User: The target is the RNase III domain of ribonuclease 3 from Coxiella burnetii, an enzyme that cuts double-stranded RNA.

Target sequence: LNKLMERLGHQFNNLELLKIALTHRSSGADNNERLEFLGDSVLGFIIASELYQRRPQAREGDLSRMRASMVNGDELAQMSTKLGINEYLQLGVGEQKSGGKRRRSILADALEAIVGAIYIDAG

Starting minibinder: GVEDLKEMYREFIRRAVREGLNPVFILAYLIFFFHTLSQAGVSDDEFDDIFDELDVADLIREARQ

A model of the two together, with the target as the first chain:
Amino acid sequence: LNKLMERLGHQFNNLELLKIALTHRSSGADNNERLEFLGDSVLGFIIASELYQRRPQAREGDLSRMRASMVNGDELAQMSTKLGINEYLQLGVGEQKSGGKRRRSILADALEAIVGAIYIDAG
Amino acid sequence: GVEDLKEMYREFIRRAVREGLNPVFILAYLIFFFHTLSQAGVSDDEFDDIFDELDVADLIREARQ
Repeated sequence: LNKLMERLGHQFNNLELLKIALTHRSSGADNNERLEFLGDSVLGFIIASELYQRRPQAREGDLSRMRASMVNGDELAQMSTKLGINEYLQLGVGEQKSGGKRRRSILADALEAIVGAIYIDAG
Repeated sequence: GVEDLKEMYREFIRRAVREGLNPVFILAYLIFFFHTLSQAGVSDDEFDDIFDELDVADLIREARQ
């Protein structure tokens, strides 16, 4: 987990938050769904704030489309893979064989959950 | 260019650490940075090299000094 925390830019004070963020719902009741819910909002807020500042001439519709393209599932899954998140996922037995679009969705959700976890842990 | 984008991200990390921002901003800006490089035509392999060169942990350590 230390290598992951280095790539994330945050050393967790409560490591259990990171472990929960890495836990897919197939693995149990203490899973990442609530952290994902929080992380989606946190990430969206930060990206929207950055777009507002960097694109002062863009209309609201353009800002919305740009934000959606930055937080789309495929890009989040790619970034999750580059951070090495796949190596640390906790999956239920039936899910351990997942690949393709299904695995990319799980990776994207985990990255959003980690966003939520960092927000709580450092807040 | 790409070098300009890299320096923007380095300066953001430095600012975030010095101002005491929640470290979630560092991860969010990494996601923003990845998207921006992708739109500029940077390949997956090129991004991996850029990400390794940035060494996020080292930048944070330096900014705390």

What is the site like?

Reply: It is mostly helical, with a hydrophobic patch that includes target L8, I46, M79, L111, V115 and I118, bordered by charged E50, R54, E75 and K82. The binder lays its second helix across the patch, and its other helices reach the edges. All structures and binding effects here come from computed models of the complex, not from measurement.

User: What does F to L at position 34 of the binder do?

Reply: Computed binding goes down. F34, on helix 2, spreads over target E75, Q78, M79 and K82, whereas leucine reaches only M79. Binder D44 also loses its backbone hydrogen bond to target K82. The smaller side chain probably covers too little of this edge, and the start remains the incumbent, the best design so far.

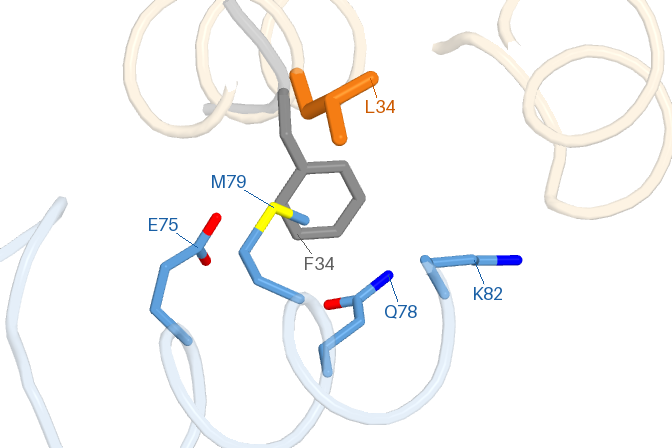
F to L at position 34 near target E75, Q78, M79 and K82, with the old side chain gray, the new one orange and target residues blue. Throughout, dashed lines are the polar contacts of just the one model drawn; some don't hold up in repeat predictions, and the text doesn't count them.

User: And L to F at position 27?

Reply: This mutant lowers computed binding, so leucine stays. L27 sits on helix 2 among target L8, L111, V115 and I118. The ring adds target L83 and I114, but binder P23 loses target I118, binder I31 loses target L111, and binder H35 loses its hydrogen bond to target E75. The bulk seems to unsettle its neighbors.

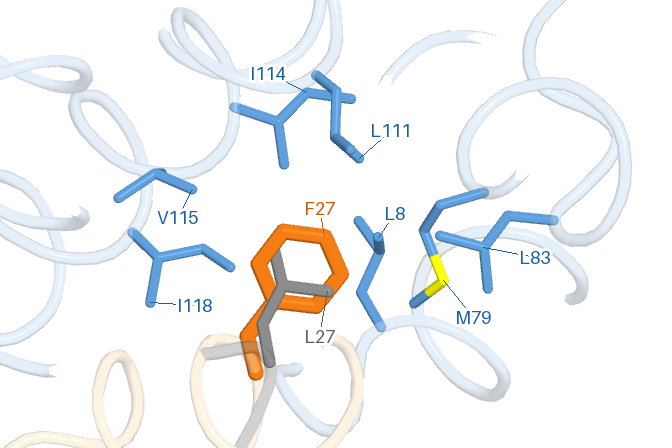
L to F at position 27, with target L8, L83, L111, I114, V115 and I118.

User: What about L to Q at position 30?

Reply: Computed binding goes up, and this mutant becomes the incumbent. Glutamine keeps leucine's contact from helix 2 to target M79 and adds hydrogen bonds to the backbone of target R7 and L8. A spot beside polar backbone groups may suit an amide better than a greasy side chain, though contacts also shift elsewhere.

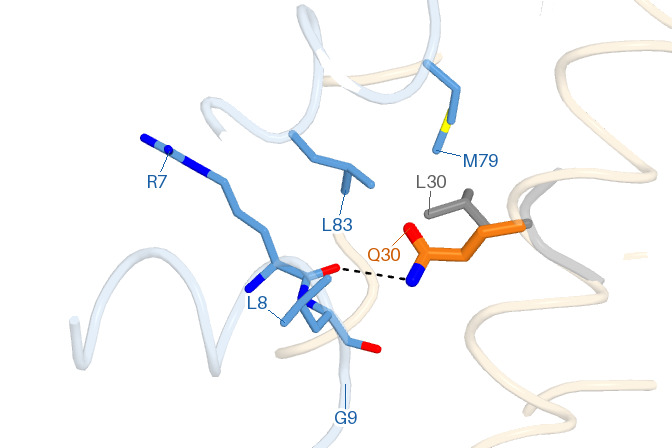
L to Q at position 30, with target R7, L8 and M79.

User: How does H to A at position 35 fare?

Reply: It raises computed binding and is carried forward. H35, on helix 2, hydrogen-bonds to target S69 and lies against M70 and E75. Alanine gives up S69 but keeps the others, while binder F32 gains target L51 and binder F47 gains target Q78. A small, helix-friendly residue may let the surfaces settle together.

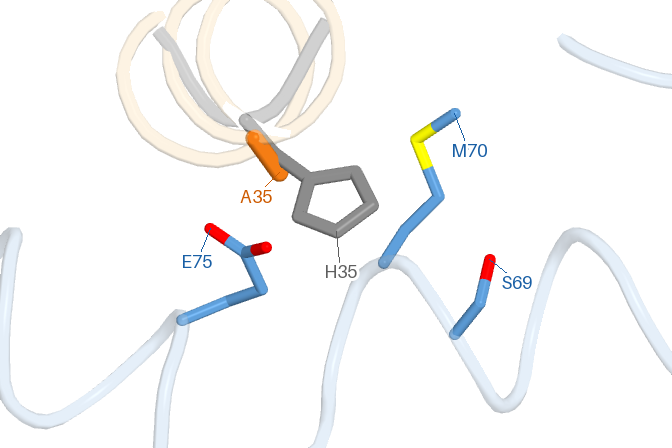
H to A at position 35, with target S69, M70 and E75.

User: What happens with I to N at position 26?

Reply: Computed binding holds steady, so the incumbent stands. This helix 2 isoleucine only grazes target L8 and G9, and asparagine grazes G9. Binder N22 gains a hydrogen bond to the backbone of target Y119, without net benefit. Position 26 looks peripheral.

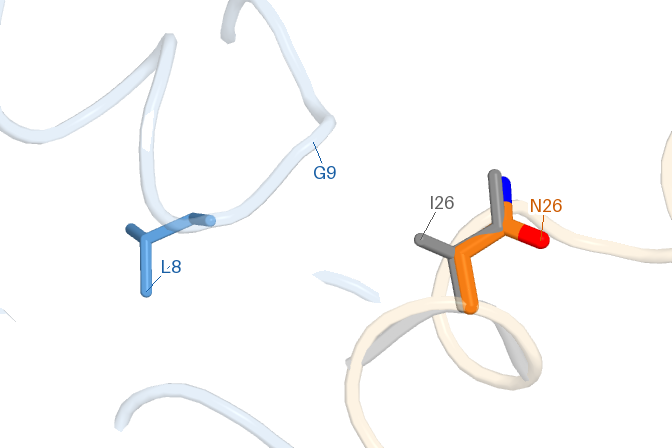
I to N at position 26, with target L8 and G9.

User: And V to Y at position 24?

Reply: Computed binding falls, and valine is retained. Near the start of helix 2, V24 nestles among target V42, V115, I118 and Y119. Tyrosine trades V115 for I46, suggesting that the ring is too large to sit where valine does.

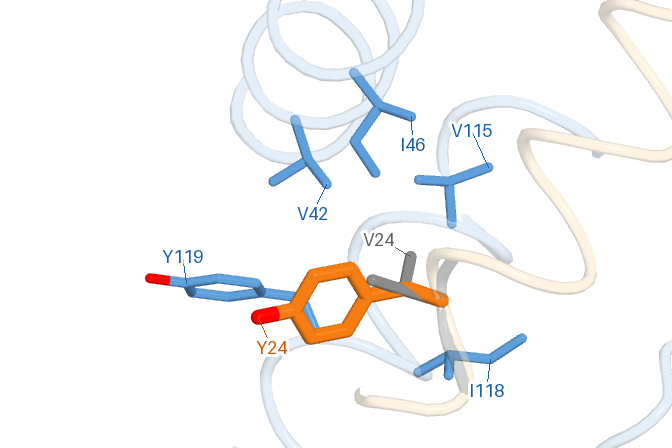
V to Y at position 24, with target V42, I46, V115, I118 and Y119.

User: What about F to L at position 12 together with F to M at position 32?

Reply: The pair sends computed binding up, giving a new incumbent. On helix 1, L12 rests against target E50, which F12 only brushes. On helix 2, M32 keeps target I47, E50 and M70 but releases L51 and R54. Binder R15 gains a salt bridge to target E50, although it also nears the like-charged R54. Slimmer side chains may make room for that bridge, but neither substitution can be credited alone.

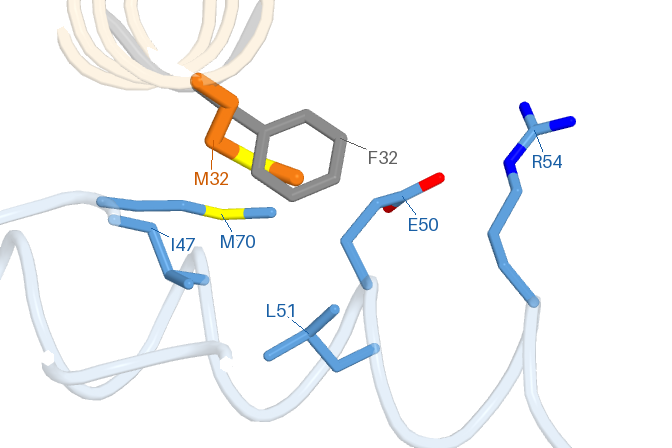
F to M at position 32, with target I47, E50, L51, R54 and M70.

User: How about L to Y at position 12 with F to D at position 47?

Reply: Computed binding is about the same, and neither is kept. Y12 leaves target E50 to hydrogen-bond with R54, and binder R15 loses its salt bridge. On helix 3, D47 replaces the ring's contact with target Q78 by a hydrogen bond, still touching K82. Gains and losses may cancel.

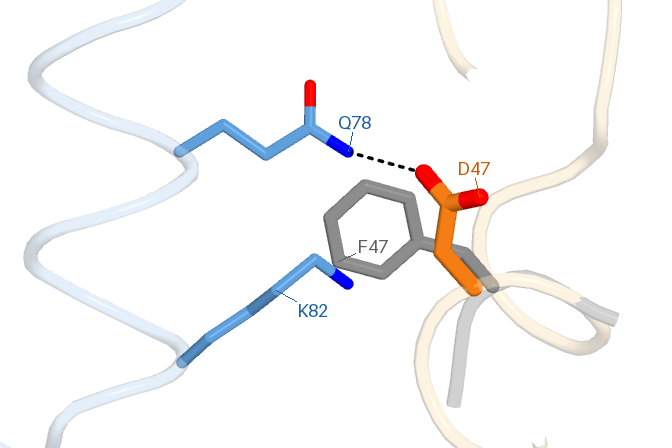
F to D at position 47, with target Q78 and K82.

User: And V to A at position 24 with S to K at position 38?

Reply: There is no real change in computed binding, so the incumbent stays. Alanine retains only target Y119 from valine's hydrophobic cluster. Farther along helix 2, S38 hydrogen-bonds to target E75 and Q78, while lysine keeps the Q78 bond and forms a salt bridge with E75. That could offset lost packing, but the pair does not separate the effects.

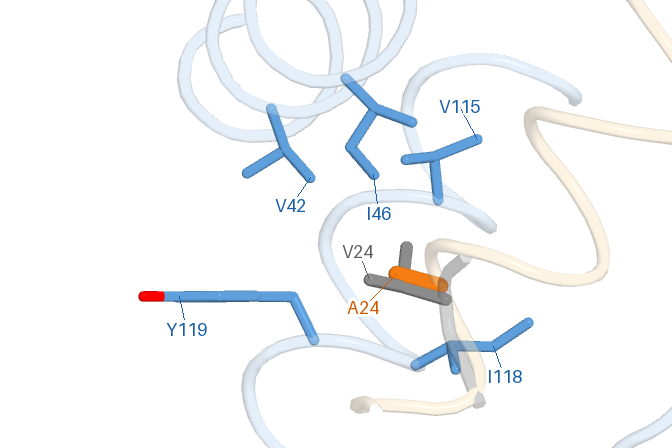
V to A at position 24, with target V42, V115, I118 and Y119.

User: What does A to S at position 57 do?

Reply: It leaves computed binding level and is not adopted. A57, on helix 4, hardly reaches target E6, whereas serine hydrogen-bonds to that residue's backbone. At the rim, such a bond may be worth little more than one to water.

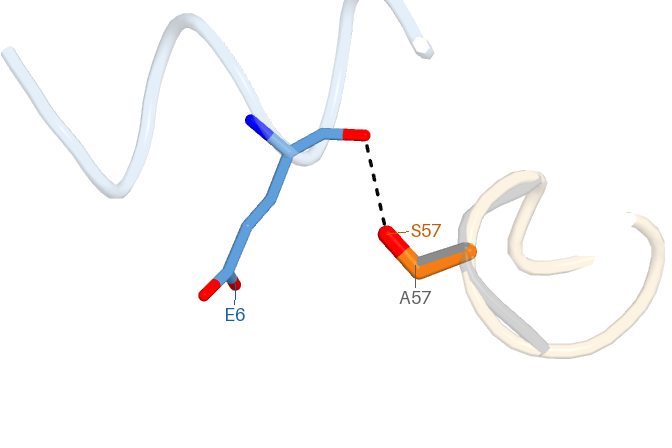
A to S at position 57, with target E6.

User: What about V to I at position 24?

Reply: Computed binding goes down, leaving valine in place. Isoleucine keeps target V115 and I118 and gains I46, but loses V42 and Y119. The bridge from binder R15 to target E50 also disappears. As with tyrosine, the likely problem is a side chain larger than this niche comfortably holds.

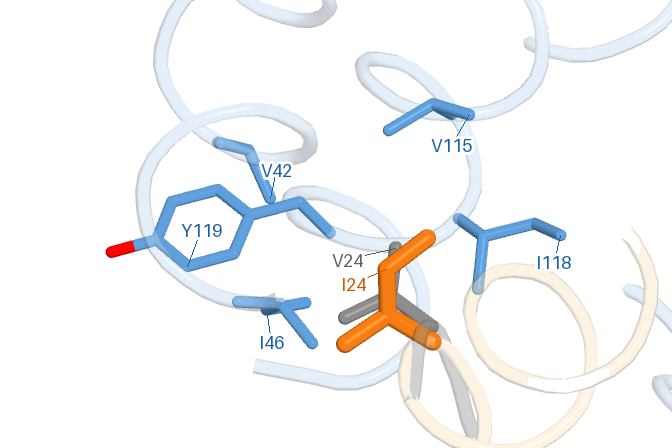
V to I at position 24, with target V42, I46, V115, I118 and Y119.

User: And Q to G at position 30?

Reply: Computed binding scarcely moves, and the incumbent keeps glutamine. Glycine loses the hydrogen bonds to target R7 and L8 and only skims M79. Those bonds therefore look dispensable, and glutamine's advantage over leucine may owe more to removing an ill-fitting hydrophobic group.

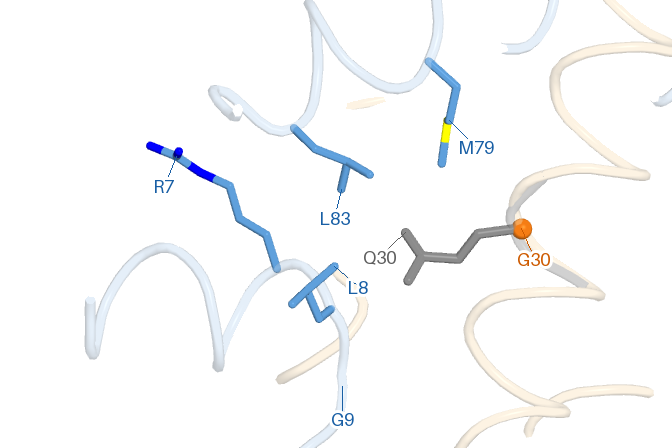
Q to G at position 30, with target R7, L8 and M79.

User: How does I to M at position 31 fare?

Reply: The mutant roughly ties the incumbent in computed binding and is set aside. From the middle of helix 2, isoleucine meets target L43, L76 and L111, and methionine exchanges L76 for V115. This greasy pocket apparently accepts either shape.

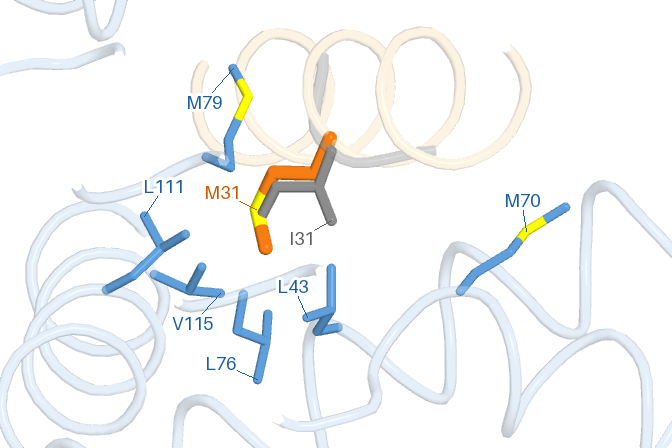
I to M at position 31, with target L43, L76, L111 and V115.

User: What happens with P to H at position 23?

Reply: Computed binding is essentially unchanged, so proline remains. Both residues lean on target H10 and A122 from the start of helix 2. Histidine adds a hydrogen bond to H10, perhaps too near the edge to matter.

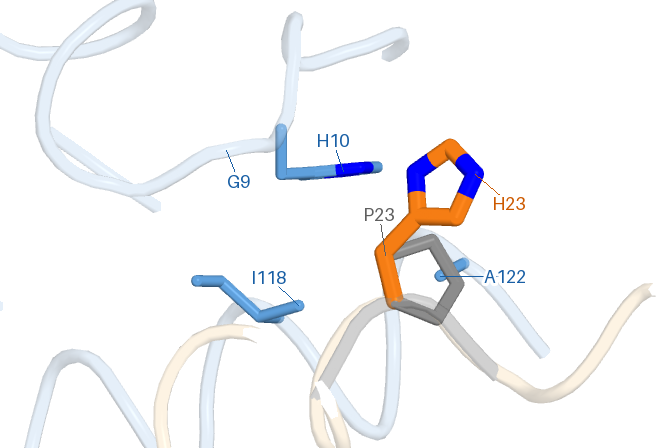
P to H at position 23, with target H10 and A122.

User: And F to I at position 25?

Reply: Computed binding stays flat, and the substitution is not kept. Either side chain touches target I46 from helix 2, so this hydrophobic contact does not seem to need a ring.

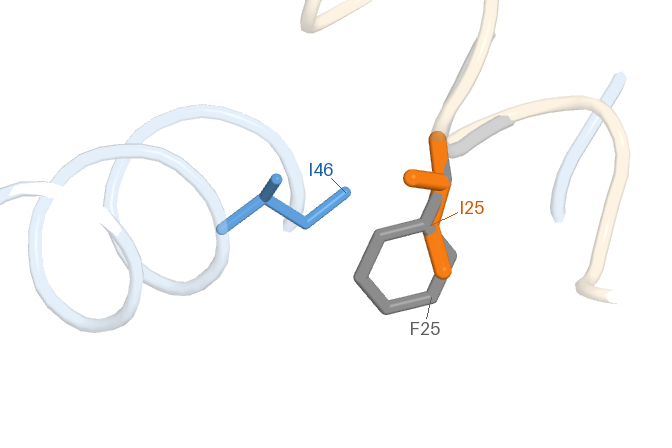
F to I at position 25, with target I46.

User: What about F to I at position 47?

Reply: It makes little difference to computed binding, and the incumbent holds. Isoleucine keeps target K82 but loses Q78, while binder F34 picks up both. That neighbor may compensate, although some other helix 2 contacts slip.

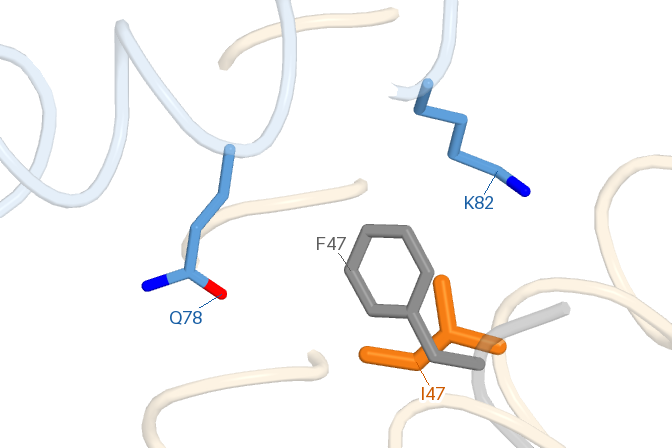
F to I at position 47, with target Q78 and K82.

User: How about E to Q at position 11 with D to A at position 48?

Reply: Computed binding is much as before, so neither is carried forward. Position 11, on helix 1, has no lasting target contact with either residue. On helix 3, alanine removes the salt bridge from D48 to target K82, which suggests that this bridge contributes little.

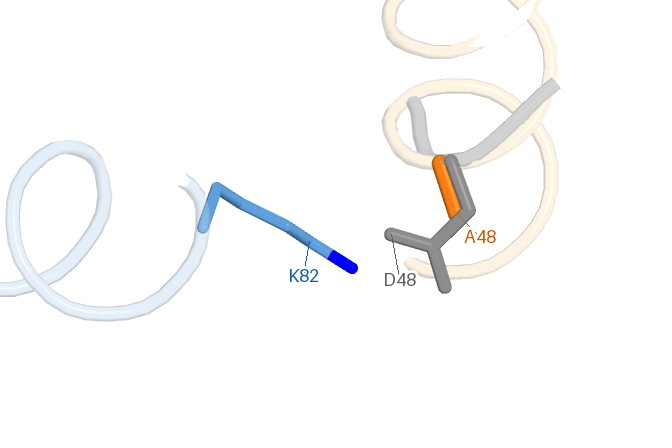
D to A at position 48, with target K82.

User: Which design is best overall?

Reply: It is the incumbent carrying F to L at position 12, L to Q at position 30, F to M at position 32 and H to A at position 35. Its computed binding is far above the start's, and its interface is predicted with confidence.

Final sequence: GVEDLKEMYRELIRRAVREGLNPVFILAYQIMFFATLSQAGVSDDEFDDIFDELDVADLIREARQ

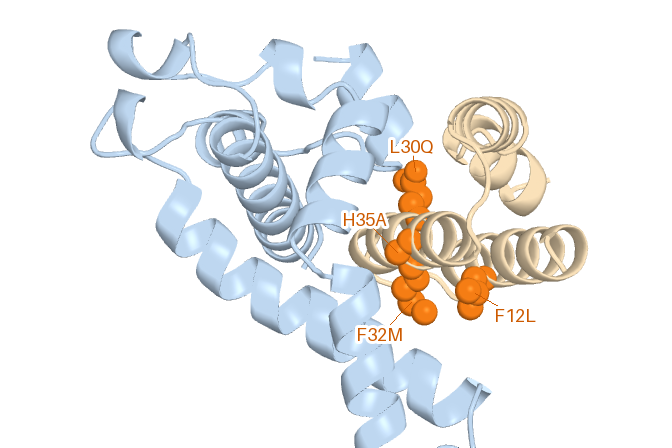
The whole final complex, with the target pale blue, the binder pale orange and side chains that differ from the start as orange spheres.

User: What does this target want from a binder?

Reply: The predictions favor a helix that fills the hydrophobic patch without crowding it, carried by binder V24, L27, A28 and I31. Valine suits position 24 and leucine suits 27, and the larger residues tried there are best avoided. Positions 25 and 31 each tolerate another hydrophobic shape, while 34 prefers phenylalanine to leucine.

Around that core, the models favor small alanine over histidine at 35, and glutamine or glycine over leucine at 30. Near target E50, they prefer binder L12 and M32 together to a pair of phenylalanines, with binder R15 supplying a complementary charge. Extra hydrogen bonds at the rim, as from binder positions 23 and 57, bring no clear gain in computed binding, so fit appears to matter more than added polar contacts.